Nanobody variants against the flagellar biosynthesis repressor FlbT

The surface that this nanobody covers on FlbT, a flagellar biosynthesis repressor from Rhodospirillales, spans several strands, the neighbouring helices and the loops around them. It presents a mixture of hydrophobic, polar and charged side chains.

Target sequence: MALKIKLKPHEKAIINGAVIQNGPRATEFIVKNFAQILREPEVMQQEDATTPAKRTYFAAQLMLLDPDNAEAYKARFQSLLDDLAQALTNKEMLGKLTAAAGAVAQDNYYQALRQIRDVIDYEQVLLEHPPVDADRTPPPGEAD

Starting nanobody sequence: AVQLQASGGGFVQPGGSLRLSCAASGFTFSGNTMNWFRQAPGKEREFVSEIDPDGGETYYADSVKGRFTISRDNSKNTVYLQMNSLRAEDTATYYCAKDKAILPLSPLGRYWGQGTQVTVSS

In silico complex, binder last:
């Protein structure tokens, strides 16, 4: 479970609850075993969590940032995940939500964030491509 | 609400000087680390300088070290960037910033002020 980390100058990351800040030059290192880790560009700010998938991401992020209190955050996460799953009909995206829930159950919050990121990207595509495209057939379960 | 208002940008010839100011409100300024970042067109935002809450420690990107000086006046809730020996590559929008806690004691985010344009051109 090795993870290569690249940080820009002064870029931040969290590792097992510790916020680190890189020095004046770009750096690269390998985390050779499991850690709760998130880099600054992967952070969702609360004010940016404006869609169902982004709110689900933000809730999972809280478990990563504060794993000692993760049980307090899990109920909110599960509620948001269930609501999101009810709003989606795309089977591949529903599979990613199931994988995210499984990752949370194993305290692998980073993996949950990766799965939800794919759902965020899908959500963006739907918002940017209204159903007025000629001959476009929506994926199963997205019919409006 | 947190407000960070940068000012003092403008047009300057290479070798010239500018002093940027960032007026801060909506938080306890003297308890916060303050930063300057910049973003040139078509480039990612990059770190310029940082100053500790009491001004005891300062940090600079290698590209500006020796030319730029960060300072603060906690009685005026203001952070400054003195920019000397300016070069064309210093052309960018300059932003002041502070750490933003996602959770208590987790300052992983940043709050960005509005930027001020610095253009170094002959």
């Amino acid at each position: 479970m090795a993870l290569k980390i690249k940080l820009k100058p002064h870029e931040k990351a969290i590792i097992n609850g510790a916020v680190i800040q890189n020095g004046p030059r770009a750096t690269e290192f390998i985390v050779k075993n499991f850690a709760q880790i998130l880099r600054e560009p992967e952070v969702m700010q609360q004010e940016d969590a404006t869609t169902p998938a982004k709110r689900t991401y933000f809730a999972a992020q809280l478990m990563l940032l504060d794993p000692d209190n993760a049980e307090a955050y899990k109920a909110r996460f599960q509620s948001l995940l269930d609501d999101l799953a009810q709003a989606l009909t795309n089977k591949e995206m529903l599979g990613k939500l199931t994988a995210a829930a499984g990752a949370v159950a194993q305290d692998n919050y980073y993996q949950a964030l990766r799965q939800i990121r794919d759902v965020i990207d899908y959500e963006q595509v739907l918002l940017e491509h209204p159903p007025v495209d000629a001959d476009r057939t929506p994926p199963p379960g997205e019919a409006d | 609400a947190v407000q960070l208002q940068a000012s003092g940008g403008g047009f300057v010839q290479p070798g010239g000087s500018l002093r940027l100011s960032c007026a801060a409100s909506g938080f306890t300024f003297s308890g916060n680390t303050m930063n300057w970042f910049r973003q040139a067109p078509g480039k990612e935002r990059e770190f310029v300088s940082e100053i500790d809450p009491d001004g005891g420690e300062t940090y600079y990107a290698d590209s500006v070290k020796g030319r730029f000086t960060i300072s603060r006046d906690n009685s005026k809730n203001t952070v400054y960037l003195q920019m000397n020996s300016l070069r064309a590559e210093d052309t960018a929008t300059y932003y002041c910033a502070k750490d933003k806690a996602i959770l208590p004691l987790s300052p992983l985010g940043r709050y960005w002020g509005q930027g001020t344009q610095v253009t170094v051109s002959s």

All structures and outcomes here are predictions from a structural model, plausible but not verified by measurement. Residues are numbered sequentially along each chain, without an antibody numbering scheme. Each design is compared with the parent sequence, meaning the best one up to that point.

What happens when the binder's CDR3 loop receives L103V/G109E? The design ranks worse than the starting sequence. In the parent, binder L103 rests against target L62, L65 and D66, while G109 makes a backbone hydrogen bond to target K12. Valine shortens a hydrophobic side chain, and glutamate adds bulk and charge where there was none. Either could be responsible, since the variant has no reliable pose to inspect.

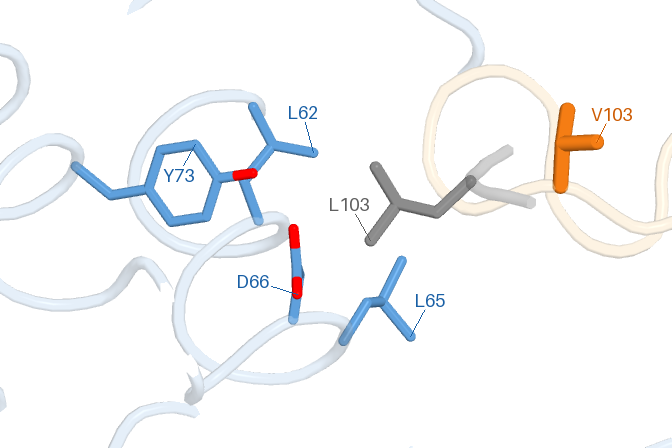
L103V near target L62, L65, D66 and Y73, with the old side chain gray, the new one orange and the target's residues blue. The close-ups each come from a single predicted structure, whose polar contacts are dashed; the text follows the consensus of the predictions, so the two can differ.

How does Y59E/D99N, with edits in CDR2 and CDR3 respectively, compare? Predicted binding is weaker. Binder Y59 originally lies against target H10, and D99 forms a salt bridge with target K12. The variant cannot be placed with confidence. Losing the charge at position 99 is a plausible cause, but the two edits cannot be separated here.

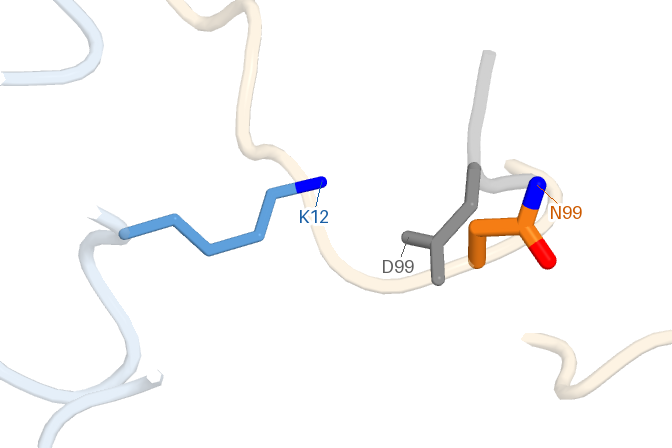
D99N beside target K12, with the variant laid onto the parent's pose.

What does D99M do alone? This design is inferior by the score, and its pose is uncertain. Methionine, like asparagine, cannot form a salt bridge with target K12, so both results suggest that a negative charge matters at binder position 99. The starting sequence remains the parent.

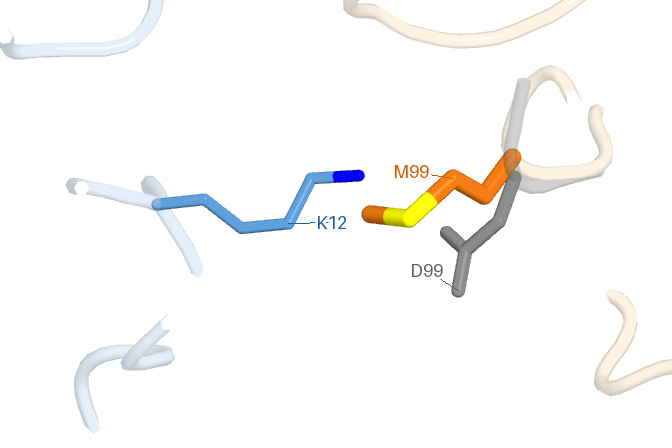
D99M and target K12, with the variant superimposed on the parent's pose.

How does the CDR3 edit S106I fare? The modelled interface improves greatly. The binder's serine only grazes target I14, V19 and L65, whereas isoleucine settles against I14, on a strand, and L65, on a helix. It probably fills a hydrophobic gap that the small, polar serine leaves open. S106I is carried forward.

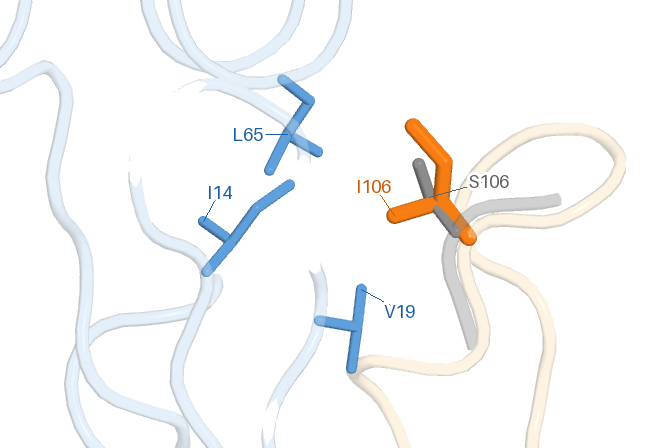
S106I among target I14, V19 and L65.

What follows from I106F at the same position? The design ranks far worse, so isoleucine stays. Phenylalanine still meets target I14 and L65 and also reaches G17. Further along the loop, however, binder G109 loses its backbone hydrogen bond to target K12, and binder R110 loses both its hydrogen bond to the target H10 backbone and its packing against K12. The ring seems to fit only by shifting the loop away from the strand.

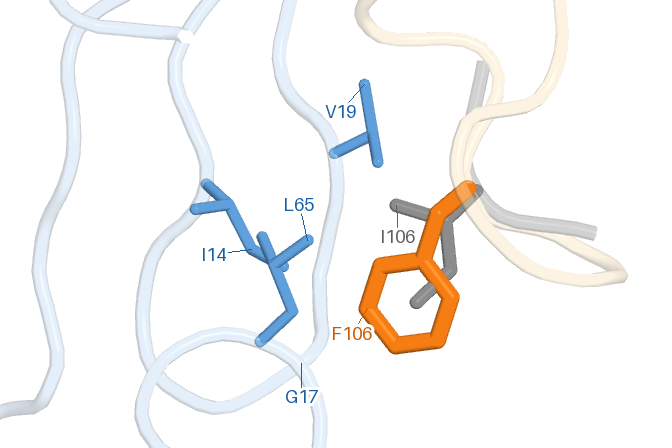
I106F with target I14, G17, V19 and L65.

What is the effect of L108Y, also in CDR3? The variant is expected to be a much weaker binder. Leucine nestles among target K12, A13, I14 and V43, and with tyrosine no dependable pose emerges. A likely reading is that this snug site has no room for a larger ring with a polar tip.

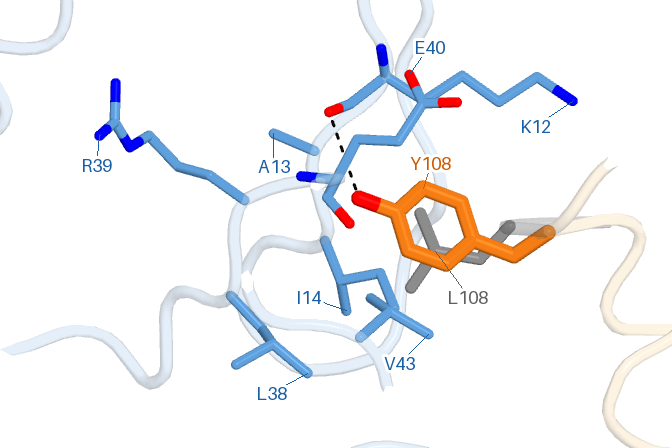
L108Y amid target K12, A13, I14, L38, R39, E40 and V43.

Where does G109T rank? It ranks better and joins the parent sequence. Threonine keeps the backbone hydrogen bond that glycine makes to target K12, and adds contact with target V43 and Q45, including a hydrogen bond to Q45. A small side chain bearing a methyl and a hydroxyl suits this partly polar spot. The gains apparently outweigh the packing lost between binder L103 and target D66, and between binder R110 and target E40.

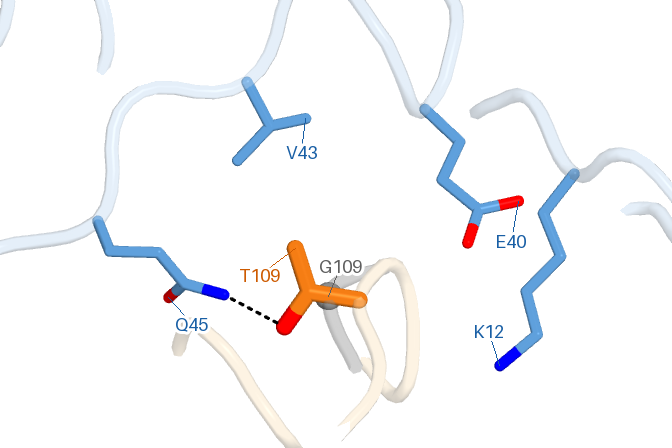
G109T near target K12, E40, V43 and Q45.

How does the interface respond to I102M in CDR3? It deteriorates sharply in the model. Methionine retains isoleucine's contacts with target V43 and L65 and extends to F58. Binder K100 also gains a hydrogen bond to target Q45 and L103 regains target D66, while binder E50 loses a hydrogen bond to target H10. These changes do not clearly explain so large a drop, although the lost bond or methionine's flexibility may contribute.

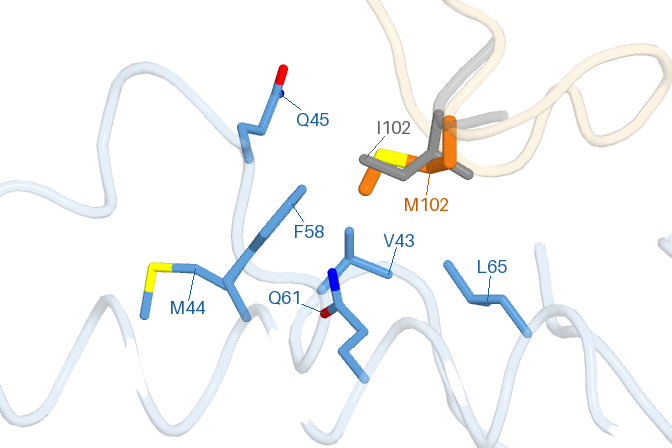
I102M with target V43, M44, Q45, F58, Q61 and L65.

What does T109I bring? Predicted binding is far weaker. Isoleucine still touches target V43 and Q45, but the hydrogen bond to Q45 and the backbone bond to K12 both disappear. Binder E50 also parts from target H10, and binder K100 stops packing against target Q45. Isoleucine is branched like threonine, so its extra bulk and missing hydroxyl are the likely problems.

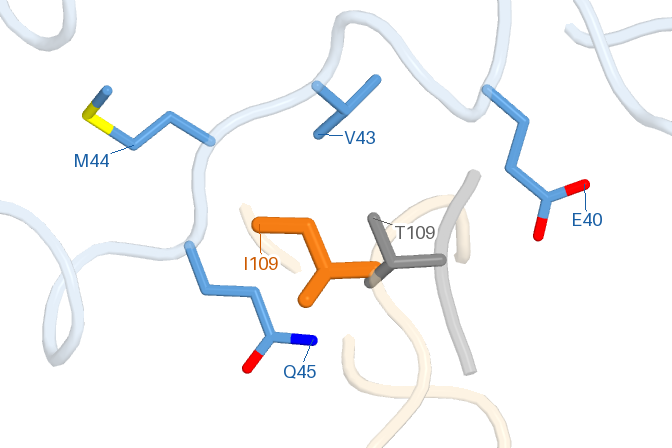
T109I beside target E40, V43, M44 and Q45.

Turning to CDR2, what is the result of E50Y? The design is far inferior by the score. The binder's glutamate lies against target H10 and hydrogen-bonds to both H10 and Q21. The tyrosine variant yields no trustworthy pose, but presumably a bulky, neutral ring cannot reproduce the way a compact carboxylate links these strand residues.

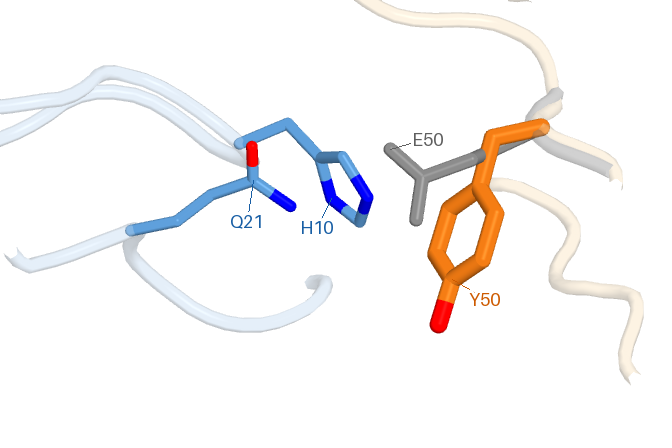
E50Y near target H10 and Q21, with the variant laid onto the parent's pose.

How does R110K, near the end of CDR3, compare with the parent? It ranks far worse, again without a well-defined pose. Arginine forms a salt bridge with target E40 and hydrogen bonds to Q21 and the H10 backbone, despite lying close to the positive charge of target K12. Lysine keeps the charge but lacks the broad guanidinium group, and probably cannot engage all these partners at once.

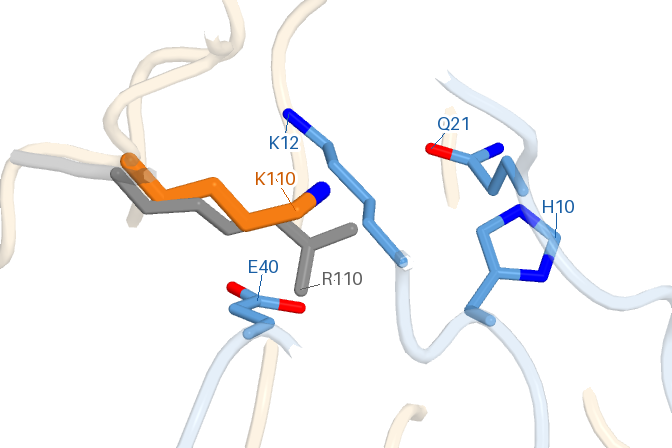
R110K with target H10, K12, Q21 and E40, with the variant superimposed on the parent's pose.

What comes of Y59D/K100R, in CDR2 and CDR3? The variant is expected to be a stronger binder, and both edits are carried forward. In the parent, binder Y59 only brushes target H10, whereas aspartate hydrogen-bonds to H10 and sits against both H10 and P24. Arginine at position 100 preserves lysine's salt bridge with target E47 and its contact with Q45, while binder T109 loses its packing against Q45 but keeps the hydrogen bond. The visible gains are at position 59, yet neither edit is tested alone, so the credit belongs to the pair.

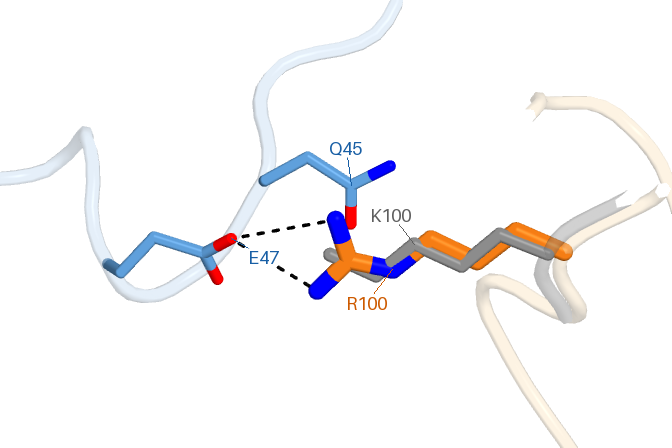
K100R beside target Q45 and E47.

What does T109L do to this new parent? The modelled interface deteriorates greatly. Leucine touches target V43 and Q45 but, like isoleucine, gives up the hydrogen bonds to K12 and Q45. Binder R100 and I102 lose contact with target Q45, and I102 with V43 as well, though L103 regains target D66. A larger hydrophobic side chain here again appears to unsettle its neighbours.

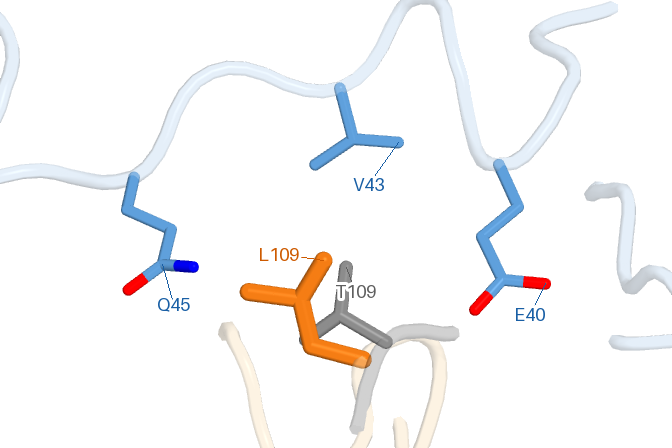
T109L near target E40, V43 and Q45.

How does D59E fare in CDR2? Predicted binding is about the same, and the parent keeps aspartate. Glutamate makes the same hydrogen bond to target H10 and the same contacts with H10 and P24, while binder R110 picks up contact with target K12. The position seems to accept either acid, which makes D99N the likelier liability in the earlier Y59E/D99N design.

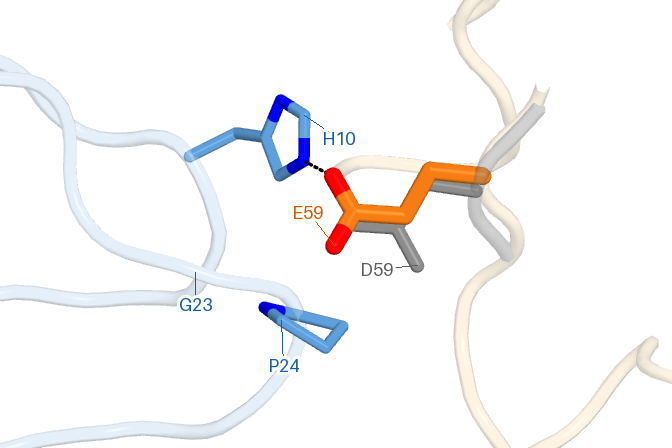
D59E with target H10, G23 and P24.

What happens when L103V is made by itself? The design ranks worse. Leucine spans the target's helical L62 and L65, whereas valine touches L65 and D66 and no longer reaches L62. Binder I102 also trades target V43 for F58. Leucine's length seems useful for covering this hydrophobic patch. The edit may therefore account for some of the L103V/G109E result, leaving the effect of G109E unresolved.

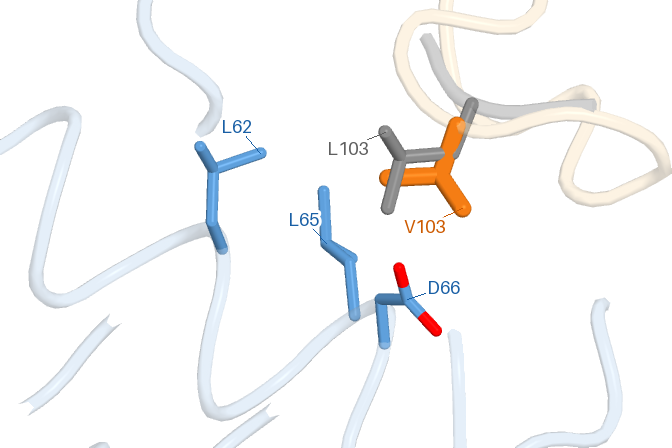
L103V beside target L62, L65 and D66.

What is the outcome of R100K/T109G, which restores two starting residues? It is far inferior by the score. Lysine keeps the salt bridge to target E47 and the contact with Q45, and adds a hydrogen bond to Q45. Glycine keeps the backbone bond to target K12 but loses V43 and Q45. Elsewhere, binder R110 loses its hydrogen bond to target Q21 while gaining packing against K12 and E40, and binder I106 gains contact with target L65. The earlier G109T result suggests that removing threonine contributes, but a share for R100K cannot be excluded.

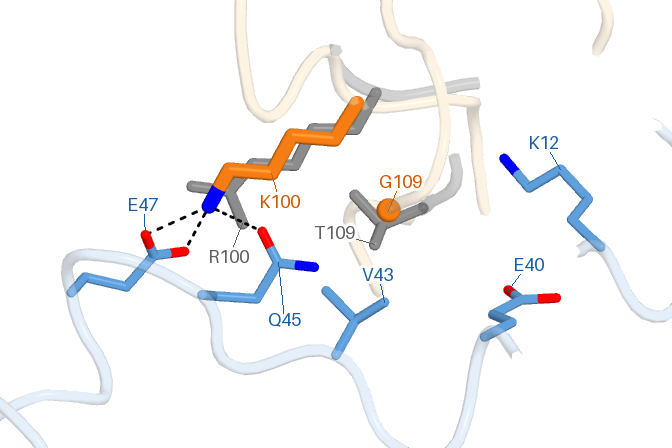
R100K and T109G with target K12, E40, V43, Q45 and E47.

The best design overall carries Y59D/K100R/S106I/G109T and ranks far better than the start, with a confidently modelled interface.

Its sequence: AVQLQASGGGFVQPGGSLRLSCAASGFTFSGNTMNWFRQAPGKEREFVSEIDPDGGETDYADSVKGRFTISRDNSKNTVYLQMNSLRAEDTATYYCAKDRAILPLIPLTRYWGQGTQVTVSS

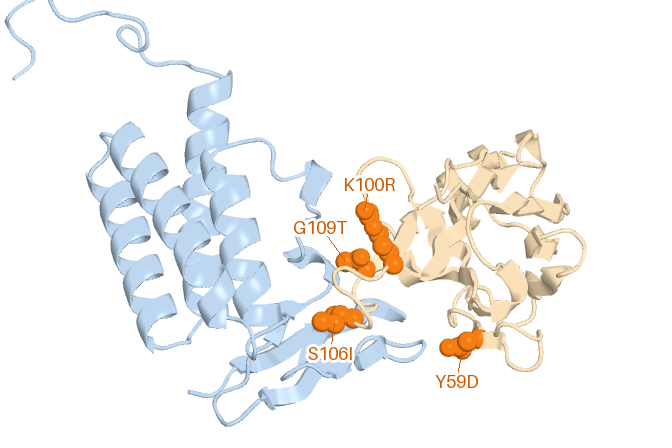
The whole final complex, with the target pale blue, the binder pale orange and the side chains that differ from the start as orange spheres.

Against FlbT, the predictions favor a CDR3 that hydrogen-bonds to target K12 through the backbone at P107 and T109, and covers the adjacent hydrophobic surface with closely fitting aliphatic side chains. Binder I102 meets target V43 and L65, L103 reaches target L62 and L65, and I106 and L108 both rest on target I14. Position 109 does best with threonine, which preserves the backbone bond while adding a hydrogen bond to target Q45.

Around this core, the favored side chains are charged: binder D99 facing target K12, R110 linking target H10, Q21 and E40, a positive residue at 100 facing target E47, and acids at 50 and 59 engaging target H10. Framework E44 and D62 add modelled salt bridges to target K8 and R25, though no edit tests them. The predictions disfavor aromatic rings at 50, 106 and 108, larger hydrophobic residues at 109, neutral residues at 99, and even the mild-looking edits I102M, L103V and R110K. An added contact appears to be of little value when it costs the hydrogen bonds along the target's strands.